The target is a DUF2188 domain-containing protein, or possibly one domain of it, and the binder is an antibody Fv with a heavy and a light chain.

Target sequence: MSIRSLAKNLPADPDKAGWVLGWGVLRDRYPWHFVDVFADQTTARAEAQRRGAGYVVEFGSHRLGSDEFVCGVTPPEG

Starting design: VH: QVQLQESGAEVMKPGASVKISCKATGYLSQKDSFEWVKQRPGHGLEWIGEIAYASGRTYYNEKFKGKATFTADTSSNTAYMQLSSLTSEDSAVYYCARYSEDDIYWGQGTTLTVSS VL: DIELTQSPATLSVTPGDSVSLSCRASQSVGNNLHWYQQKSHESPRLLIKYASTLDSGIPSRFSGSGSGTDFTLSINSVETEDFGMYFCQQVGGEEKTFGGGTKLEIK

Predicted complex (target, then binder):
């Protein structure tokens, strides 16, 4: 598992110190796998498609320096 | 302590539907899925499919599409499998399993008997 | 769909013998292969996860090896409680599948 630092330019999650909001790419079924979080949905979708079946795009909150990602956050418009 | 508890044995008539429950204890997260497995007497284990617990996204073995339907109730830590249009071929023991990042737990099995 | 072929179908042994059970996948699954023991009227019991990692509480006489398509479960010095069915499961494919099983029985 690799922890990526591309998330530096994402907005902070106002409800979770140390977390950022963005478009996460993950495999949400066993075996679970977090890939990365992206600022824009189009880039995230391309990455999920490259990864193949089982990978999805969800907007959510990601803890910097970890593989943690929580889905179910409403994305901002734009 | 029991990690997964399935609902009790069922005796059903052909053509009916049945819903089997699988209740987990402990904390469930984005990394959890519930998996369903069929075992008929004298047969091996057949994977029916899985449900990603937090998102509710489902994945089915092609053989069971239209037969099995999965749901989850996150407020009660419970996953469900509904089997429809029952036939004698559906008589089996049905297991649920909780697959987590580092752990795999199995329910005790639910025996389903479909007879006229 | 990834098929798993287990061999032999049946092993007849005396307690104290060492045995190896084979599981072969039709396509590579990396290390995404688990081994289970199942005794009559019981749920499957996880023995080995990810090809070679012994699950907590499983005796050290059990071990797993292999990757890709060829996997082996080894039992060093079989004990009487080891008799039963053994299944492999791959978790790397779109559909998770089980092997047909190997029955370990007393000679």
């Amino acid at each position: 598992m690799s922890i990526r630092s591309l998330a530096k330019n994402l907005p902070a999650d106002p409800d979770k110190a140390g977390w950022v909001l963005g478009w996460g790419v993950l495999r949400d079924r066993y075996p679970w796998h977090f890939v990365d979080v992206f600022a824009d949905q189009t880039t995230a979708r391309a990455e999920a498609q490259r990864r193949g079946a089982g990978y999805v795009v969800e907007f959510g909150s990601h803890r910097l320096g970890s593989d943690e990602f929580v889905c179910g956050v409403t994305p901002p418009e734009g | 302590q029991v990690q997964l508890q399935e609902s009790g044995a069922e005796v059903m008539k052909p053509g009916a539907s049945v819903k089997i429950s699988c209740k987990a204890t402990g904390y469930l997260s984005q990394k959890d899925s519930f998996e369903w497995v069929k075992q008929r007497p004298g047969h091996g284990l057949e994977w029916i499919g899985e449900i990603a617990y937090a998102s509710g996204r489902t994945y089915y073995n092609e053989k069971f599409k239209g037969k099995a339907t999965f749901t989850a109730d996150t407020s009660s830590n419970t996953a469900y499998m509904q089997l429809s249009s029952l036939t004698s071929e559906d008589s089996a023991v049905y297991y649920c399993a909780r697959y987590s990042e580092d752990d795999i737990y199995w329910g005790q099995g639910t025996t389903l008997t479909v007879s006229s | 769909d990834i098929e798993l072929t287990q061999s032999p179908a049946t092993l007849s042994v005396t307690p104290g013998d060492s045995v190896s059970l084979s599981c072969r996948a039709s396509q590579s699954v990396g290390n995404n292969l688990h081994w289970y023991q199942q005794k009559s009227h019981e749920s499957p019991r996880l023995l080995i996860k990810y090809a070679s990692t012994l699950d907590s509480g499983i005796p050290s006489r059990f071990s797993g090896s292999g990757s890709g398509t060829d996997f082996t479960l080894s039992i060093n010095s079989v004990e009487t409680e080891d008799f039963g069915m053994y299944f492999c499961q791959q978790v790397g494919g779109e559909e998770k599948t089980f092997g047909g099983g190997t029955k370990l029985e007393i000679k």

The site centres on the target's loop from Asp28 to Trp32, flanked by strand residues including Val56, Glu58 and Cys71. Numbering runs sequentially along each chain and follows no antibody scheme. All structures and binding effects here come from computation, not experiment.

## Mutant 1

Q: The heavy chain gets valine in place of Ser33, which grazes target Tyr30; histidine in place of Ala52, which rests on target Asp28; and tyrosine in place of Arg57, which salt-bridges target Asp28 and Glu58. True or false: this mutant is predicted to outbind the starting design.

A: False, it is predicted to underperform. His52 lies against target Arg29 and Trp32, Val33 still only grazes, and Tyr57 finds no stable partner. Losing arginine's charge pairing is a likely cost.

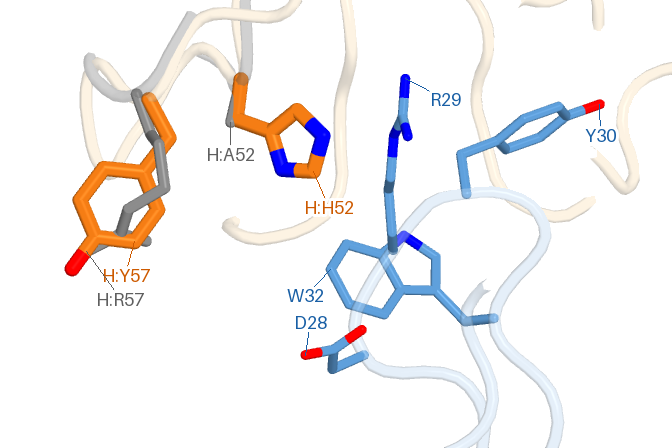
Heavy-chain His52 and Tyr57 near target Asp28, Arg29, Tyr30 and Trp32, with the old binder laid onto the new pose (old side chains gray, new orange, target blue). The close-ups each come from a single predicted structure, whose polar contacts are dashed; the discussion ignores those that don't recur across predictions.

## Mutant 2

Q: Valine goes in place of heavy-chain Lys31, which touches target Trp32 and pairs with Asp67; tyrosine in place of heavy-chain Arg57; and phenylalanine in place of light-chain Glu94, whose backbone hydrogen-bonds to target Arg29. Do these edits affect predicted binding?

A: They seem to: it weakens sharply, and no reliable pose emerges. Removing three charged side chains may suit this charged site poorly.

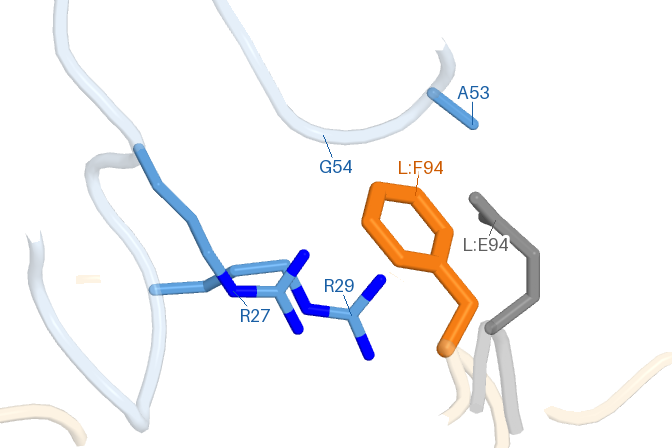
Phenylalanine in place of light-chain Glu94, laid onto the earlier pose, near target Arg27, Arg29, Ala53 and Gly54.

## Mutant 3

Q: Heavy-chain Tyr59 hydrogen-bonds to target Asp28 and lies against Arg29, while heavy-chain Tyr99 touches target Tyr30. Does predicted binding survive glutamate in place of Tyr59 and isoleucine in place of Tyr99 intact?

A: No, it weakens, and the pose is uncertain. Two aromatic rings are gone, and Glu59 may repel the target's Asp28.

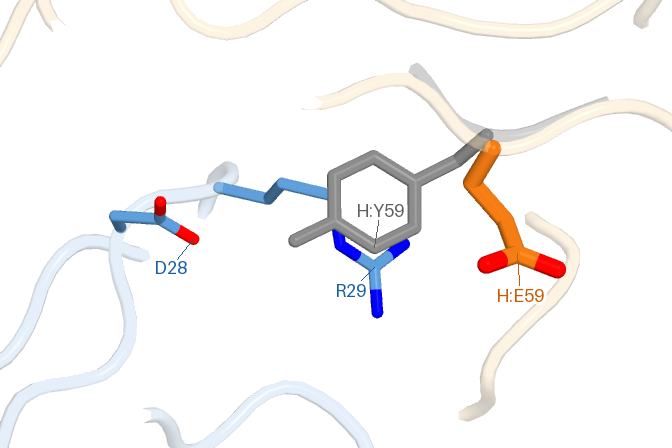
Glutamate in place of heavy-chain Tyr59, with target Asp28 and Arg29.

## Mutant 4

Q: Tyrosine goes in place of heavy-chain Glu50, which salt-bridges target Arg29; valine in place of heavy-chain Arg57; and leucine in place of light-chain Val91, which touches target Tyr30 and Pro31. How would you characterise the impact on the modelled bound state?

A: It is strongly destabilised, with no dependable pose. The likely reason is that neither Asp28 nor Arg29 of the target keeps its oppositely charged partner.

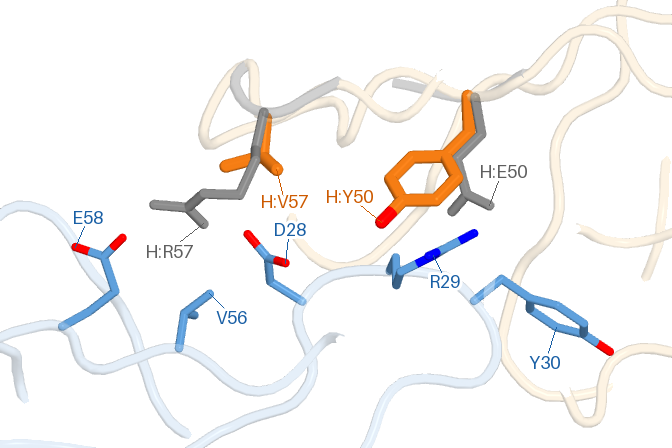
Heavy-chain Val57 and Tyr50, laid onto the earlier pose, with target Asp28, Arg29, Tyr30, Val56 and Glu58.

## Mutant 5

Q: The heavy chain gets arginine in place of Glu50, valine in place of Ala52 and tryptophan in place of Tyr59, all positions touching target Asp28 or Arg29. Does the mutant gain or lose predicted affinity?

A: It loses a great deal, and cannot be placed with confidence. Arg50 would face the target's Arg29 with a like charge, making it the chief suspect.

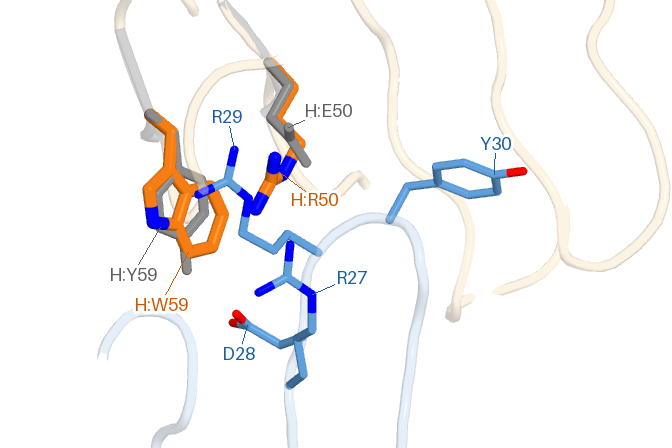
Heavy-chain Arg50 and Trp59, laid onto the earlier pose, with target Arg27 to Tyr30.

## Mutant 6

Q: Tyrosine goes in place of heavy-chain Ser55, which hydrogen-bonds to target Asp28; isoleucine in place of heavy-chain Tyr99, beside target Tyr30; and serine in place of light-chain Gly93, which brushes target Arg27. Is predicted binding diminished?

A: Yes, it is diminished. Tyr55 spreads over target Leu26, Asp28, Glu58 and Cys71, Ile99 still meets Tyr30, and Ser93 brushes Arg29. The added surface may not repay the lost hydrogen bond and the lost ring at position 99.

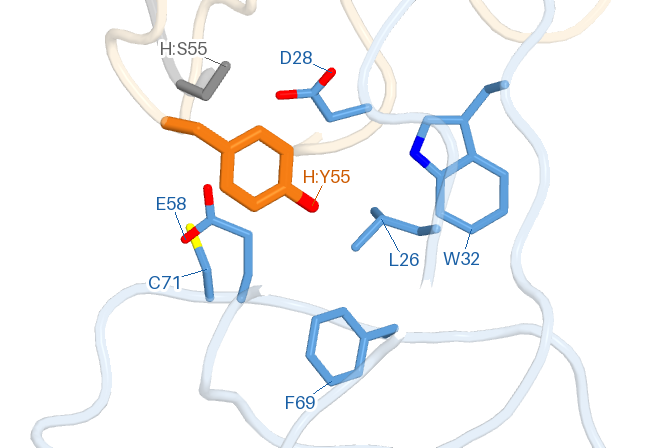
Tyrosine in place of heavy-chain Ser55, among target Leu26, Asp28, Trp32, Glu58, Phe69 and Cys71.

## Mutant 7

Q: The heavy chain gets leucine in place of Lys31 and tyrosine in place of Arg57, both salt-bridge partners of the target. True or false: this mutant is expected to outbind the best design so far, still the starting one.

A: False, it is expected to fall far short, and no trustworthy pose appears. As in mutant 2, the target's acidic residues probably miss these positive charges.

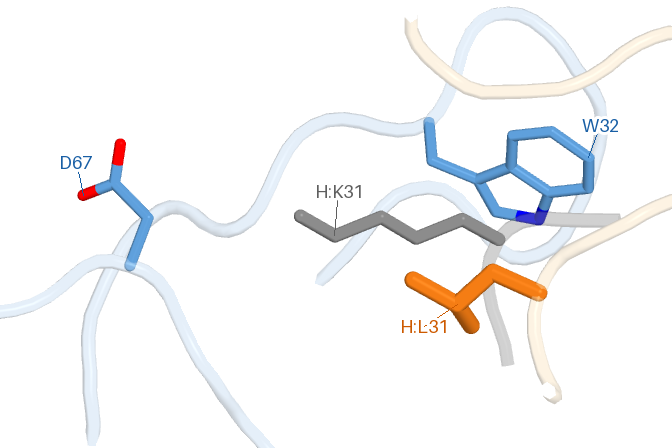
Leucine in place of heavy-chain Lys31, with target Trp32 and Asp67.

## Mutant 8

Q: The heavy chain gets threonine in place of Ser33, at the edge of target Tyr30, and valine in place of Ala52, against target Asp28. Does this affect predicted binding?

A: It seems to: binding improves, and both edits are kept. Thr33 hydrogen-bonds to the backbone of target Tyr30, and Val52 touches both Asp28 and Arg29. Slightly larger side chains probably fit the loop more snugly, outweighing losses that include heavy-chain Lys31's salt bridge.

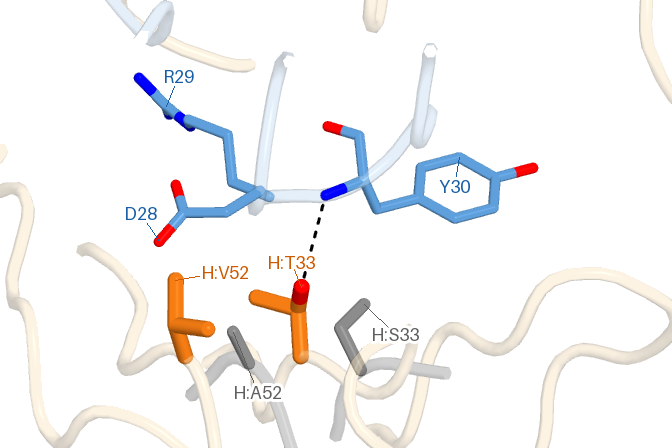
Heavy-chain Val52 and Thr33, with target Asp28, Arg29 and Tyr30.

## Mutant 9

Q: Asparagine goes in place of heavy-chain Gln30, which hydrogen-bonds to the target backbone at Phe69 and Cys71. The light chain gets glutamine in place of Thr53, which has no stable contact, and histidine in place of Lys96, which touches target Tyr30 near the like-charged Arg27 and Arg29. Does predicted binding survive intact?

A: Yes, about unchanged, so the edits are dropped. His96 hydrogen-bonds to target Arg29, the shorter Asn30 keeps only the bond to Phe69, and Gln53 stays clear. Gain and loss may cancel.

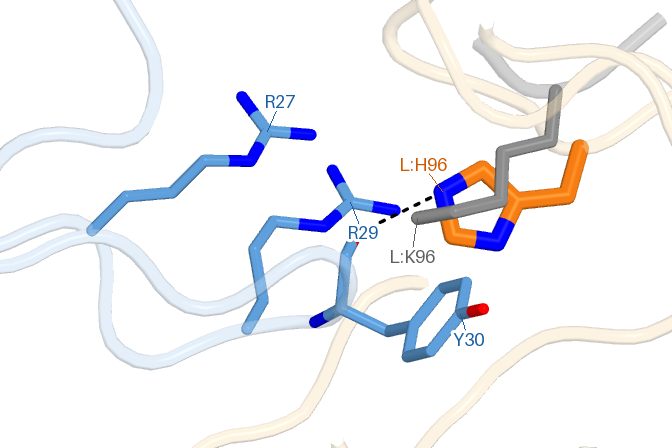
Histidine in place of light-chain Lys96, with target Arg27, Arg29 and Tyr30.

## Mutant 10

Q: The heavy chain gets tyrosine in place of Lys31, beside target Trp32; tyrosine in place of Glu35, which skims target Tyr30; and phenylalanine in place of Arg57, the partner of target Asp28 and Glu58. What happens to the modelled bound state?

A: It is destabilised. The binder adopts another pose, with Tyr31 near target Arg45, Tyr35 on Arg50, and Phe57 on Leu6, Phe38 and Thr43. Arg57's salt bridges may have helped hold the original orientation.

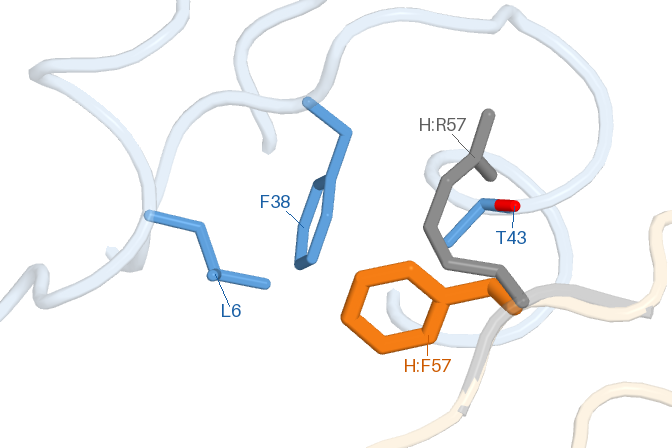
Phenylalanine in place of heavy-chain Arg57, near target Leu6, Phe38 and Thr43, with the old binder laid onto the new pose.

## Mutant 11

Q: Tryptophan goes in place of heavy-chain Tyr99, leucine in place of light-chain Val91, and tyrosine in place of light-chain Lys96. All three old residues touch target Tyr30. Does the mutant gain or lose predicted affinity?

A: It gains, and all three edits are carried forward. Trp99 and Leu91 lie against target Tyr30. Tyr96 keeps lysine's contacts there, hydrogen-bonds to target Arg27 and Arg29, and rests on Arg29. Swapping repulsion for hydrogen bonds plausibly helps, though no edit is isolated.

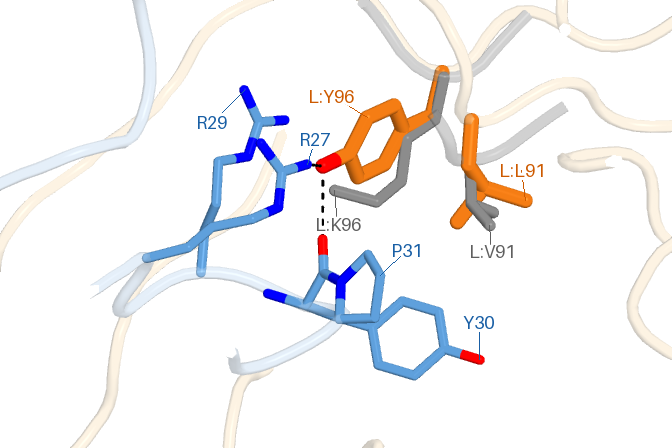
Light-chain Tyr96 and Leu91, with target Arg27, Arg29, Tyr30 and Pro31.

## Mutant 12

Q: Asparagine goes in place of heavy-chain Tyr59, which contacts target Asp28, Arg29 and Gly54. The light chain gets leucine in place of Tyr50, which skims target Tyr30 and Pro31, and lysine in place of Tyr96, the partner of target Arg27, Arg29 and Tyr30. Is predicted binding diminished?

A: Yes, greatly. Asn59 hardly reaches target Arg29, Lys96 puts a like charge beside it, and Leu50 remains marginal. Stripping the rings from around this arginine is the likely cause.

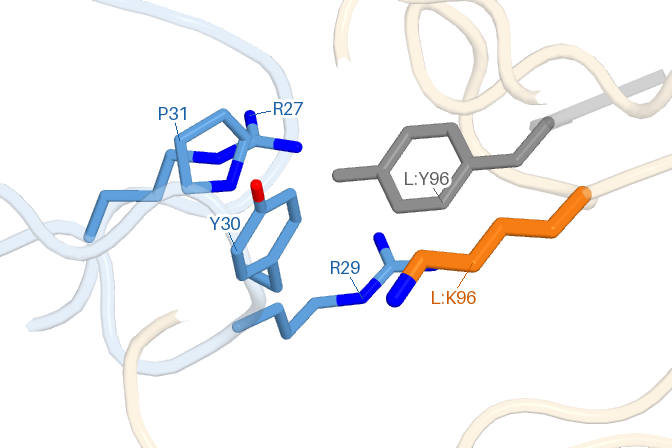
Lysine in place of light-chain Tyr96, with target Arg27, Arg29, Tyr30 and Pro31.

## Mutant 13

Q: Tryptophan goes in place of heavy-chain Lys31, beside target Trp32; serine in place of heavy-chain Glu50; and methionine in place of light-chain Tyr96. The last two old residues hold target Arg29 and Tyr30. True or false: this mutant is predicted to outbind the best design so far.

A: False, it is predicted to do far worse. Trp31 covers target Leu26, Trp32, Phe69 and Cys71, but Ser50 and Met96 make no lasting contact. Hydrophobic packing at the rim apparently cannot replace the central polar bonds.

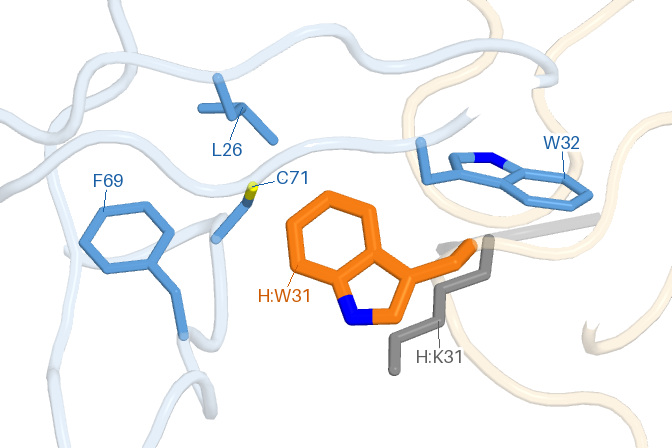
Tryptophan in place of heavy-chain Lys31, with target Leu26, Trp32, Phe69 and Cys71.

## Mutant 14

Q: The light chain gets aspartate in place of Gly30 and leucine in place of Asn32, neither of which keeps contact with the target. Does this affect predicted binding?

A: It doesn't appear to, and the edits are dropped. Both new side chains also stay clear of the target, which probably explains the tie.

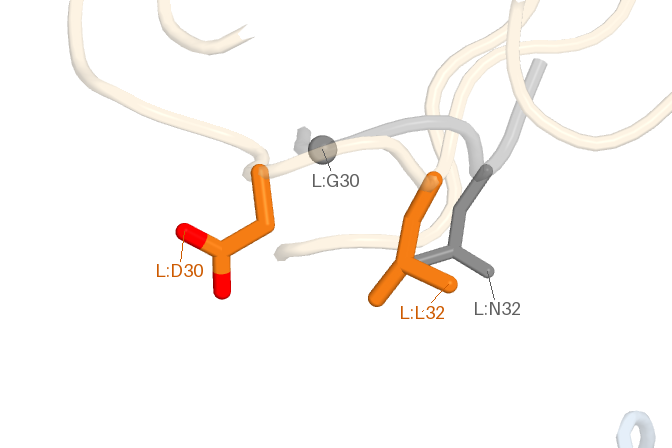
Light-chain Asp30 and Leu32, with no target residue close enough to draw.

## Mutant 15

Q: Arginine goes in place of heavy-chain Ala54 and aspartate in place of light-chain Gly30, both off the interface. Tryptophan goes in place of heavy-chain Tyr59, which hydrogen-bonds to target Asp28 and touches Arg29 and Gly54. Does predicted binding survive intact?

A: Yes, and it improves, so all three edits stay. Trp59 keeps the packing and hydrogen-bonds to the backbone of target Asp28, while heavy-chain Ser55 regains its bond to that residue. Arg54 and Asp30 make no stable contact, so Trp59 is the likeliest contributor, though charge effects at a distance remain possible. Its showing in mutant 5 probably reflects the accompanying Arg50.

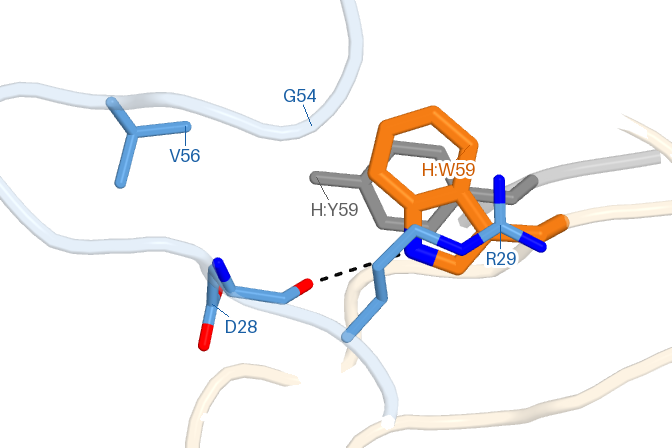
Tryptophan in place of heavy-chain Tyr59, with target Asp28, Arg29, Gly54 and Val56.

## What the predictions favor

Mutant 15 is the best design overall, with a confidently modelled interface and far better predicted binding than the start.

Final design: VH: QVQLQESGAEVMKPGASVKISCKATGYLSQKDTFEWVKQRPGHGLEWIGEIVYRSGRTWYNEKFKGKATFTADTSSNTAYMQLSSLTSEDSAVYYCARWSEDDIYWGQGTTLTVSS VL: DIELTQSPATLSVTPGDSVSLSCRASQSVDNNLHWYQQKSHESPRLLIKYASTLDSGIPSRFSGSGSGTDFTLSINSVETEDFGMYFCQQLGGEEYTFGGGTKLEIK

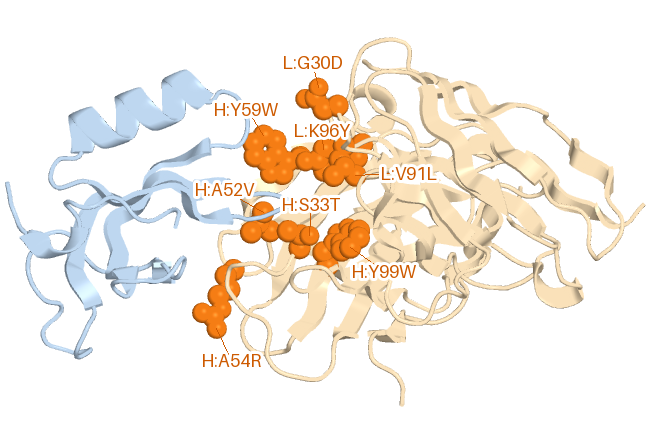
The whole final complex, target pale blue and binder pale orange, with side chains that differ from the start as orange spheres.

The predictions favor a binder that matches the charges of the target's Asp28 and Arg29 and encloses its Tyr30. That means heavy-chain Arg57 against target Asp28 and Glu58, and heavy-chain Glu50 against target Arg29. Every mutant replacing either fares worse, although always with other edits present.

Around target Arg29, they favor aromatic side chains that can also hydrogen-bond: tryptophan at heavy-chain 59 and tyrosine at light-chain 96. Target Tyr30 suits an aromatic ring at heavy-chain 99, leucine at light-chain 91 and a hydrogen bond from light-chain His34. Compact Thr33, Val52 and Ser55 on the heavy chain fit close to the loop, while heavy-chain Gln30 and Lys31 hold the rim near target Trp32.

The predictions disfavor positive charge facing target Arg29, smaller non-aromatic residues at heavy-chain 59 or 99, and trading salt bridges or hydrogen bonds for hydrophobic bulk, even when that bulk touches more of the target.